# Nanobody design against a thermonuclease family protein

The target is a thermonuclease family protein from Actinomycetota, possibly a single domain of it.

Target sequence: MIEVTDGDTVVVRLESGGVERVRYIGVDTPESTPDQPAECFGHEAAAANRRLVAGRVVSLEPGAERRDDYGRLLAYVRRGGLMVNAELVRRGLARSLTIPPNDARAMLFERLESGAARAGTGLWALC

Starting nanobody (numbered sequentially, not by an antibody scheme): EVQLVESGGGVVQPGGSLRLSCVASRIIVSRHAMAWYRQTPGNQRDWLATIMRKGDTIYADSVKGRFTVSRDNAKNTVYLQMNSLRPEDTALYYCRDQRNGYWGQGTLVTVSS

In silico complex, binder last:
Amino acid sequence: MIEVTDGDTVVVRLESGGVERVRYIGVDTPESTPDQPAECFGHEAAAANRRLVAGRVVSLEPGAERRDDYGRLLAYVRRGGLMVNAELVRRGLARSLTIPPNDARAMLFERLESGAARAGTGLWALC
Amino acid sequence: EVQLVESGGGVVQPGGSLRLSCVASRIIVSRHAMAWYRQTPGNQRDWLATIMRKGDTIYADSVKGRFTVSRDNAKNTVYLQMNSLRPEDTALYYCRDQRNGYWGQGTLVTVSS
């Protein structure tokens, strides 16, 4: 793992040596890039993403549509048995965002989002 | 002291509509995530909908498409518009300040023919 860009985007070095920009499928974290005013919980989401993946080995499961219009790899990201995409939603650090055809886990993310909202977790209480 | 006061409950026939209001004092509803819950006797309160500071909304599957949460900042009031009401929507309805955990007293909605 190389660098966390914000809460739902990382830059990774592949075992093959290549470098990829990765956008997490199914989730949308608040913006935290320095070019713009941070959205509520944007820095918190970026910090949590960093804590989950920095210095770790992760696996990338590309979606049915492998890249977006910006050339980023669209993927589900796992650290061992933990899906990072899902964990961000569960903690109230991201909203569910489904963009067909990358919708295989849409129900999971929607249920996790509703659970976070029900419990008033993270952004659902503080934003 | 903080108070949340719900109103607008009543008896309505199936298929009918009601609009619930939650008037807040000593907090500003536009500065907090605000939510609606309901409760039937012997059960936990069920979450229904949340409206966030910026106006974004999220709904439980059981009410999505039928209920709409909104707010009027000038009146410091949160609303729940309930359409296509069903007997299973009969419950005591509460609003909640999600940031601070304050609850209202509740307003009763009865859907009965």

All structures and binding effects described here were computed, not measured.

## The CDR loops

Step 1, R53N, left the score about level with the starting design, which remained the current lead. Neither the charged arginine nor the shorter, neutral asparagine in CDR2 gave a reliably placed complex, so there were no trustworthy contacts to compare.

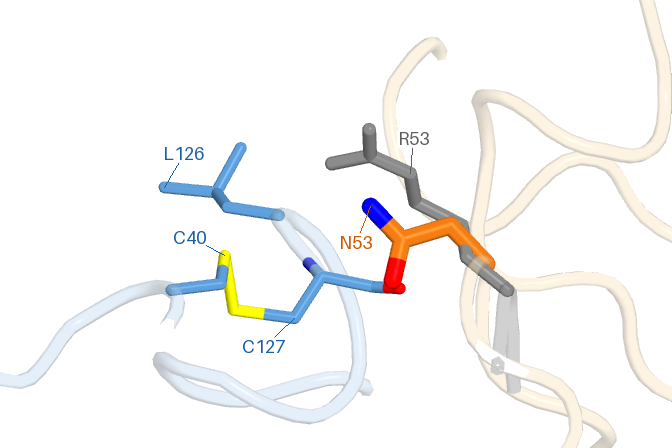
R53N near target C40, L126 and C127, with the old side chain gray, the new one orange and target residues blue, as in all the close-ups. In every panel, a dashed line is a polar contact in that particular model; a bond that most other predictions lack is treated as absent in the text.

Step 2 combined M52W+R53I+T57A in CDR2 with R99N in CDR3 and gave a poorer predicted binder. It added hydrophobic bulk and removed positive charge, but the docking stayed uncertain and no single change could be blamed.

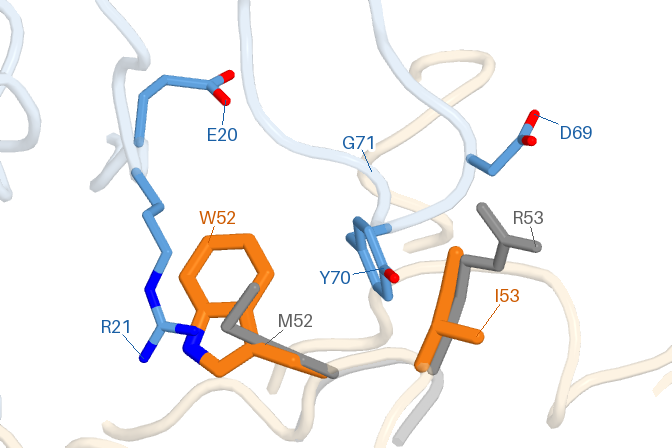
M52W+R53I near target E20, R21, D69, Y70 and G71, with the old binder overlaid on the new pose.

In step 3, A33Y was inferior by the score. A large aromatic side chain replaced a methyl group in CDR1, and with neither version docked convincingly, contacts could not explain the drop.

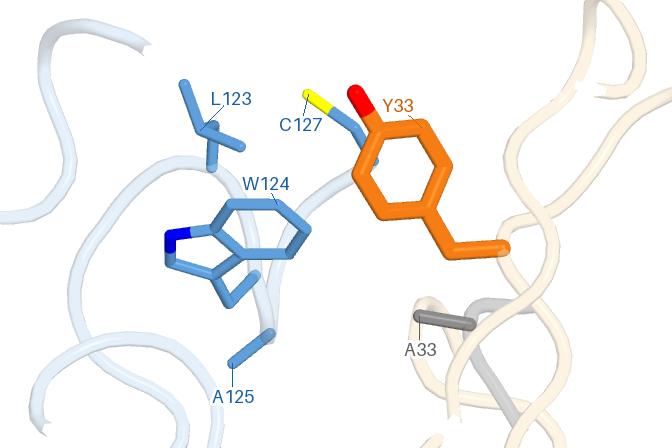
A33Y beside target L123, W124, A125 and C127.

Step 4 tried T57A alone, with a neutral predicted effect. Removing this CDR2 hydroxyl left the binding mode unresolved, and the change was not kept.

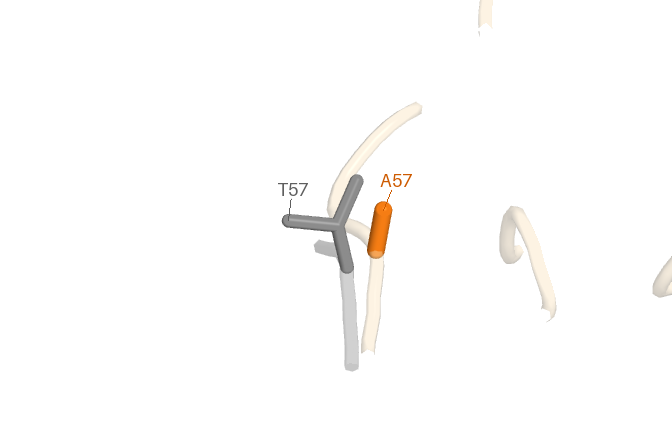
T57A, with no target residue close enough to draw.

A33S+I58Y+Q98Y+N100T, in step 5, was predicted to destabilize the complex. These changes spanned all three CDRs and brought in tyrosines, common residues in antibody interfaces, yet no dependable pose emerged.

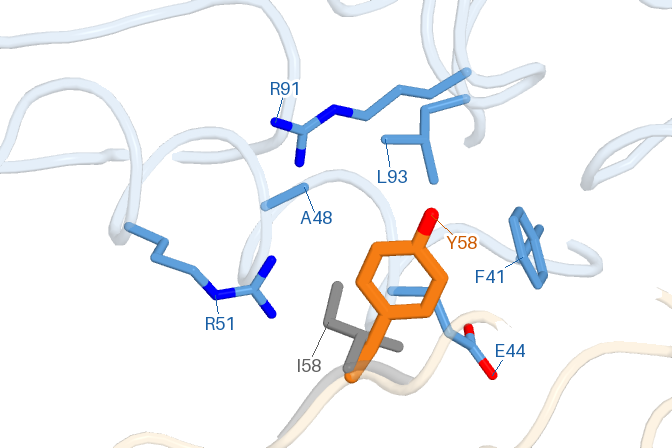
I58Y near target F41, E44, A48, R51, R91 and L93, with the old binder overlaid on the new pose.

Step 6, I58Q, produced a poorer predicted binder. It made a hydrophobic CDR2 position polar, but the orientation was too uncertain to tie the result to any contact. The starting design was still the current lead.

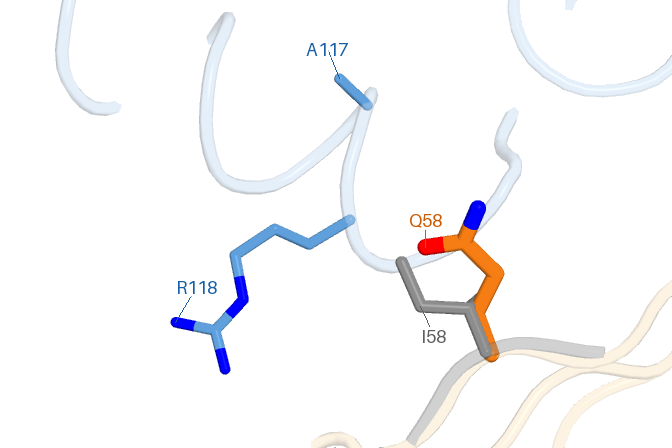
I58Q near target A117 and R118, with the old binder overlaid on the new pose.

Step 7, I28G+M52I+Q98H+R99G, was far superior by the score and became the current lead. The previously unplaced nanobody now settled on the target's C-terminal helical region. In CDR2, I52 lay against target L123, W124 and C127, a hydrophobic patch suited to a branched aliphatic side chain. In CDR3, H98 rested on target G120 and A125 and hydrogen-bonded to the backbone of W124.

Binder G99 only grazed target A125 and L126, though losing the arginine may have allowed a closer approach. G28, in CDR1, made no persistent contact. Because the changes arrived together, this step alone could not assign the credit.

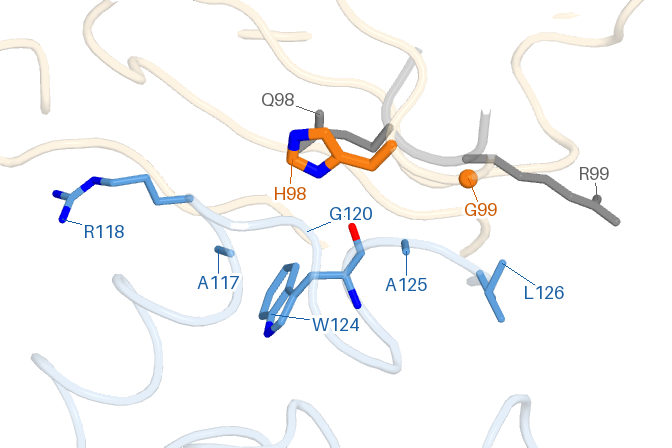
Q98H+R99G with target A117, R118, G120, W124, A125 and L126.

## Around target W124 and the C-terminus

For step 8, T50G made no appreciable difference to the score and was not retained. Binder T50, in CDR2, had hydrogen-bonded to the backbone of target A117 and leaned on W124. Glycine lost these contacts, while binder H32 gained one with target L126. Either that compensated, or the threonine contributed less than its hydrogen bond suggested.

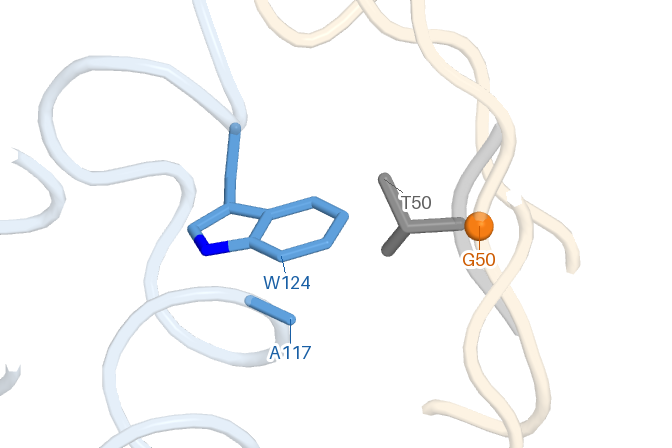
T50G beside target A117 and W124.

Step 9 reversed an earlier change with I52M, and the result was a far poorer predicted binder. Isoleucine had covered target L123, W124 and C127, whereas with methionine the pose was no longer reliable. This isolated I52 as an important part of the step 7 design. Both residues are hydrophobic, so shape probably mattered: isoleucine is compact and branched, while methionine is longer and more flexible.

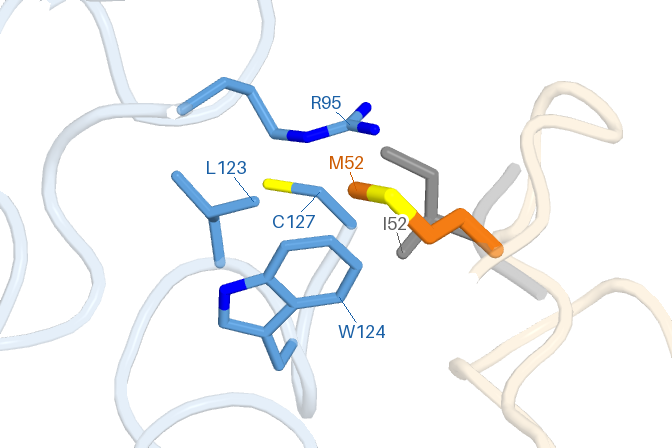
I52M with target R95, L123, W124 and C127.

H32M was inferior by the score in step 10. Both versions of this CDR1 residue merely brushed target A125, L126 and C127, and binder R53 even gained a contact with target C40. The contacts did not account for the loss, and H32 stayed.

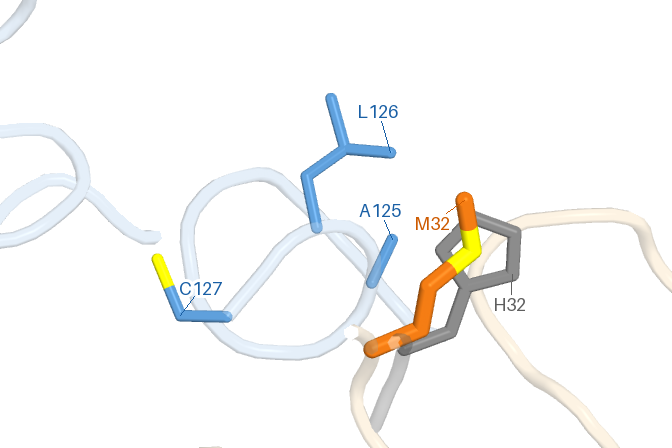
H32M beside target A125, L126 and C127.

In step 11, T50W was predicted to destabilize the complex severely. The threonine's contacts with target A117 and W124 gave way to an unresolved binding mode. Since glycine had been tolerated here, losing the hydrogen bond was an unlikely explanation. More plausibly, the indole ring was too large for the space.

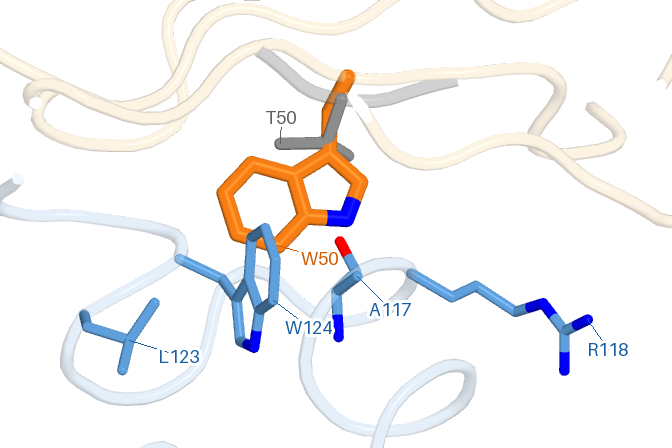
T50W near target A117, R118, L123 and W124, with the variant overlaid on the earlier design's pose.

## The CDR2 strand and the central contacts

Step 12, I58V, yielded a better predicted binder and took over as the current lead. Valine kept the same target partners as isoleucine: E113, S114, A117 and W124. Elsewhere, new packing appeared between binder H32 and target L126, binder T50 and target A117, and binder D56 and target R95. Trimming a methyl group may have let the nanobody sit closer to the helix while preserving the hydrophobic contact.

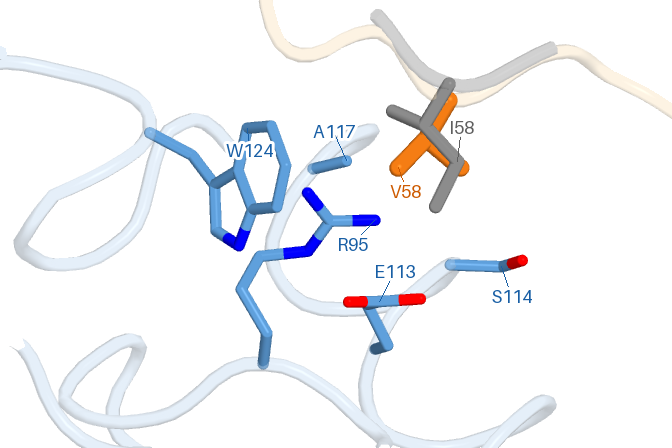
I58V with target R95, E113, S114, A117 and W124.

With Y59N, step 13 was essentially tied with the current lead by the score and was not carried forward. Neither residue touched the target consistently, which fitted the indifference to losing an aromatic ring at this CDR2 position.

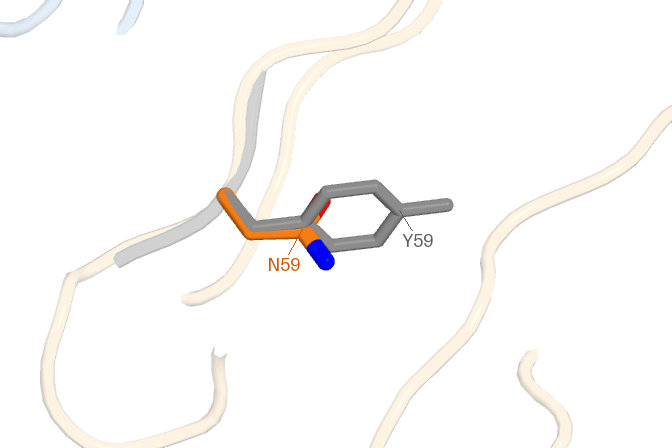
Y59N, with no target residue within drawing range.

Step 14, H98W, was far inferior by the score. Histidine had fitted against target G120 and A125 while hydrogen-bonding to the W124 backbone, but the tryptophan variant had no credible pose. Tryptophan can also donate a hydrogen bond, so its larger ring and different donor position were the likely problems so close to the target's main chain.

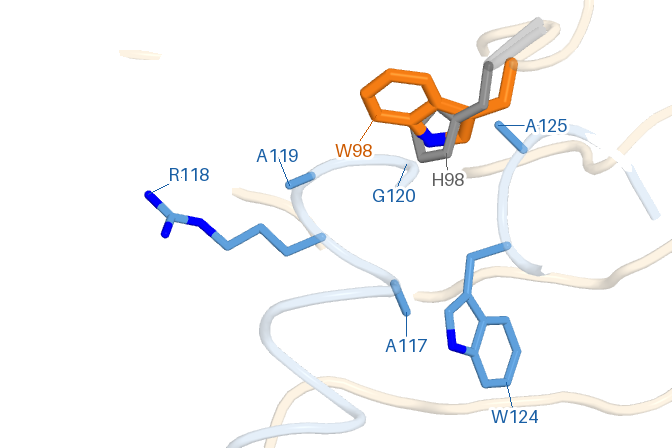
H98W with target A117, R118, A119, G120, W124 and A125.

I52T, in step 15, was predicted to destabilize the complex greatly. Threonine still reached target W124 and C127 but lost L123, and a new contact between binder D56 and target W124 did not make up for it. Threonine is branched like isoleucine, but smaller and polar. Together with the methionine result, this suggested that the site needed both the right shape and enough hydrophobic surface.

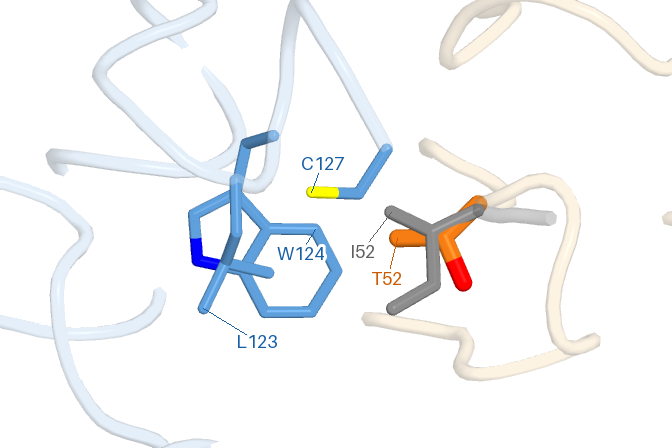
I52T beside target L123, W124 and C127.

## The edges of the interface

Step 16, V29L, was superior by the score and became the current lead. Neither version of this CDR1 residue held a contact with the target, and binder H32 lost its packing against target L126. The contacts therefore did not explain the gain, although an indirect effect on loop shape was possible.

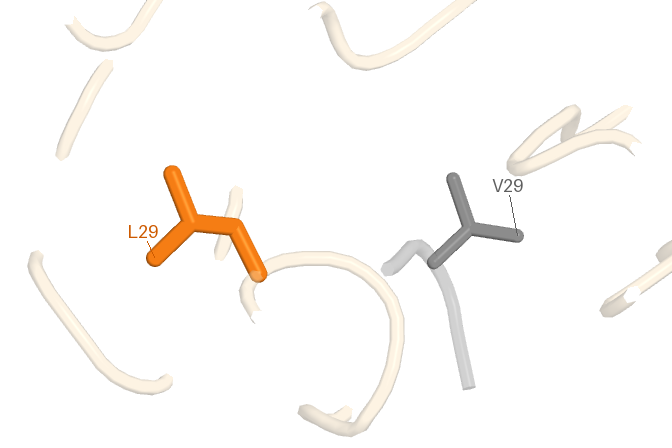
V29L, with the old binder overlaid on the new pose and no target residue near enough to draw.

Step 17 revisited T57A, which was predicted to leave the stability of the complex about the same. Threonine and alanine each only skimmed target R95, so the hydroxyl appeared to add little. T57 was retained.

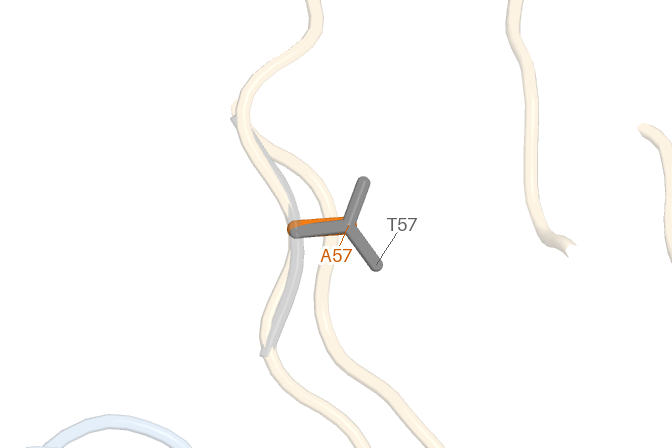
T57A in the step 16 design, with no target residue near enough to draw.

## The complete interface

The best design came from step 16 and carried I28G+V29L+M52I+I58V+Q98H+R99G. It was a far better predicted binder than the start, with a confidently modelled interface.

Final nanobody sequence: EVQLVESGGGVVQPGGSLRLSCVASRIGLSRHAMAWYRQTPGNQRDWLATIIRKGDTVYADSVKGRFTVSRDNAKNTVYLQMNSLRPEDTALYYCRDHGNGYWGQGTLVTVSS

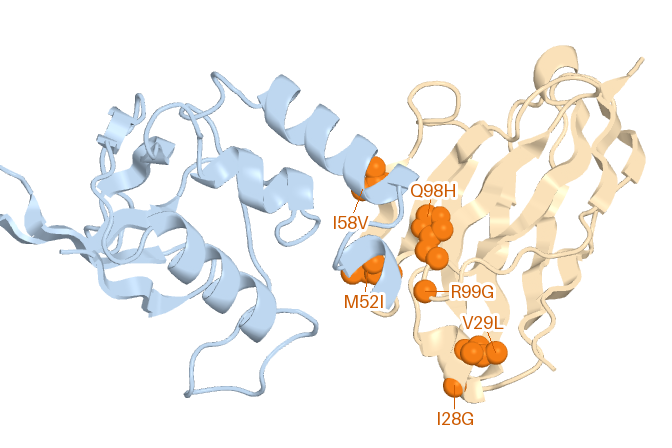
The whole final complex, with the target pale blue, the binder pale orange and side chains that differ from the start shown as orange spheres.

The predictions favored a binder that surrounded target W124 with small or medium side chains: binder A33, T50, I52 and V58. Position 52 was demanding, with isoleucine well ahead of methionine and threonine on the target's L123, W124 and C127 patch. Valine suited position 58 better than isoleucine, and position 50 accepted threonine or glycine. Histidine at 98 combined a modest ring with a hydrogen bond to the target's W124 backbone.

Exposed target backbone supplied much of the polar recognition. In the final model, binder A33 made main-chain hydrogen bonds with target A125 and C127, binder R53 with C127, and binder G99 with A125. In the framework, Y37 hydrogen-bonded to the backbone of target R118, and W47 rested against target A117 and R118. Salt bridges joined binder K54 to target E39 and binder D56 to target R95, though neither these nor the framework contacts were tested by substitution.

Overall, the predictions favored keeping that close fit, along with H32 and L29 in CDR1, while binder positions 57 and 59 tolerated the changes tried. They argued most strongly against tryptophan at 50 or 98, and against a flexible or smaller, polar replacement for I52.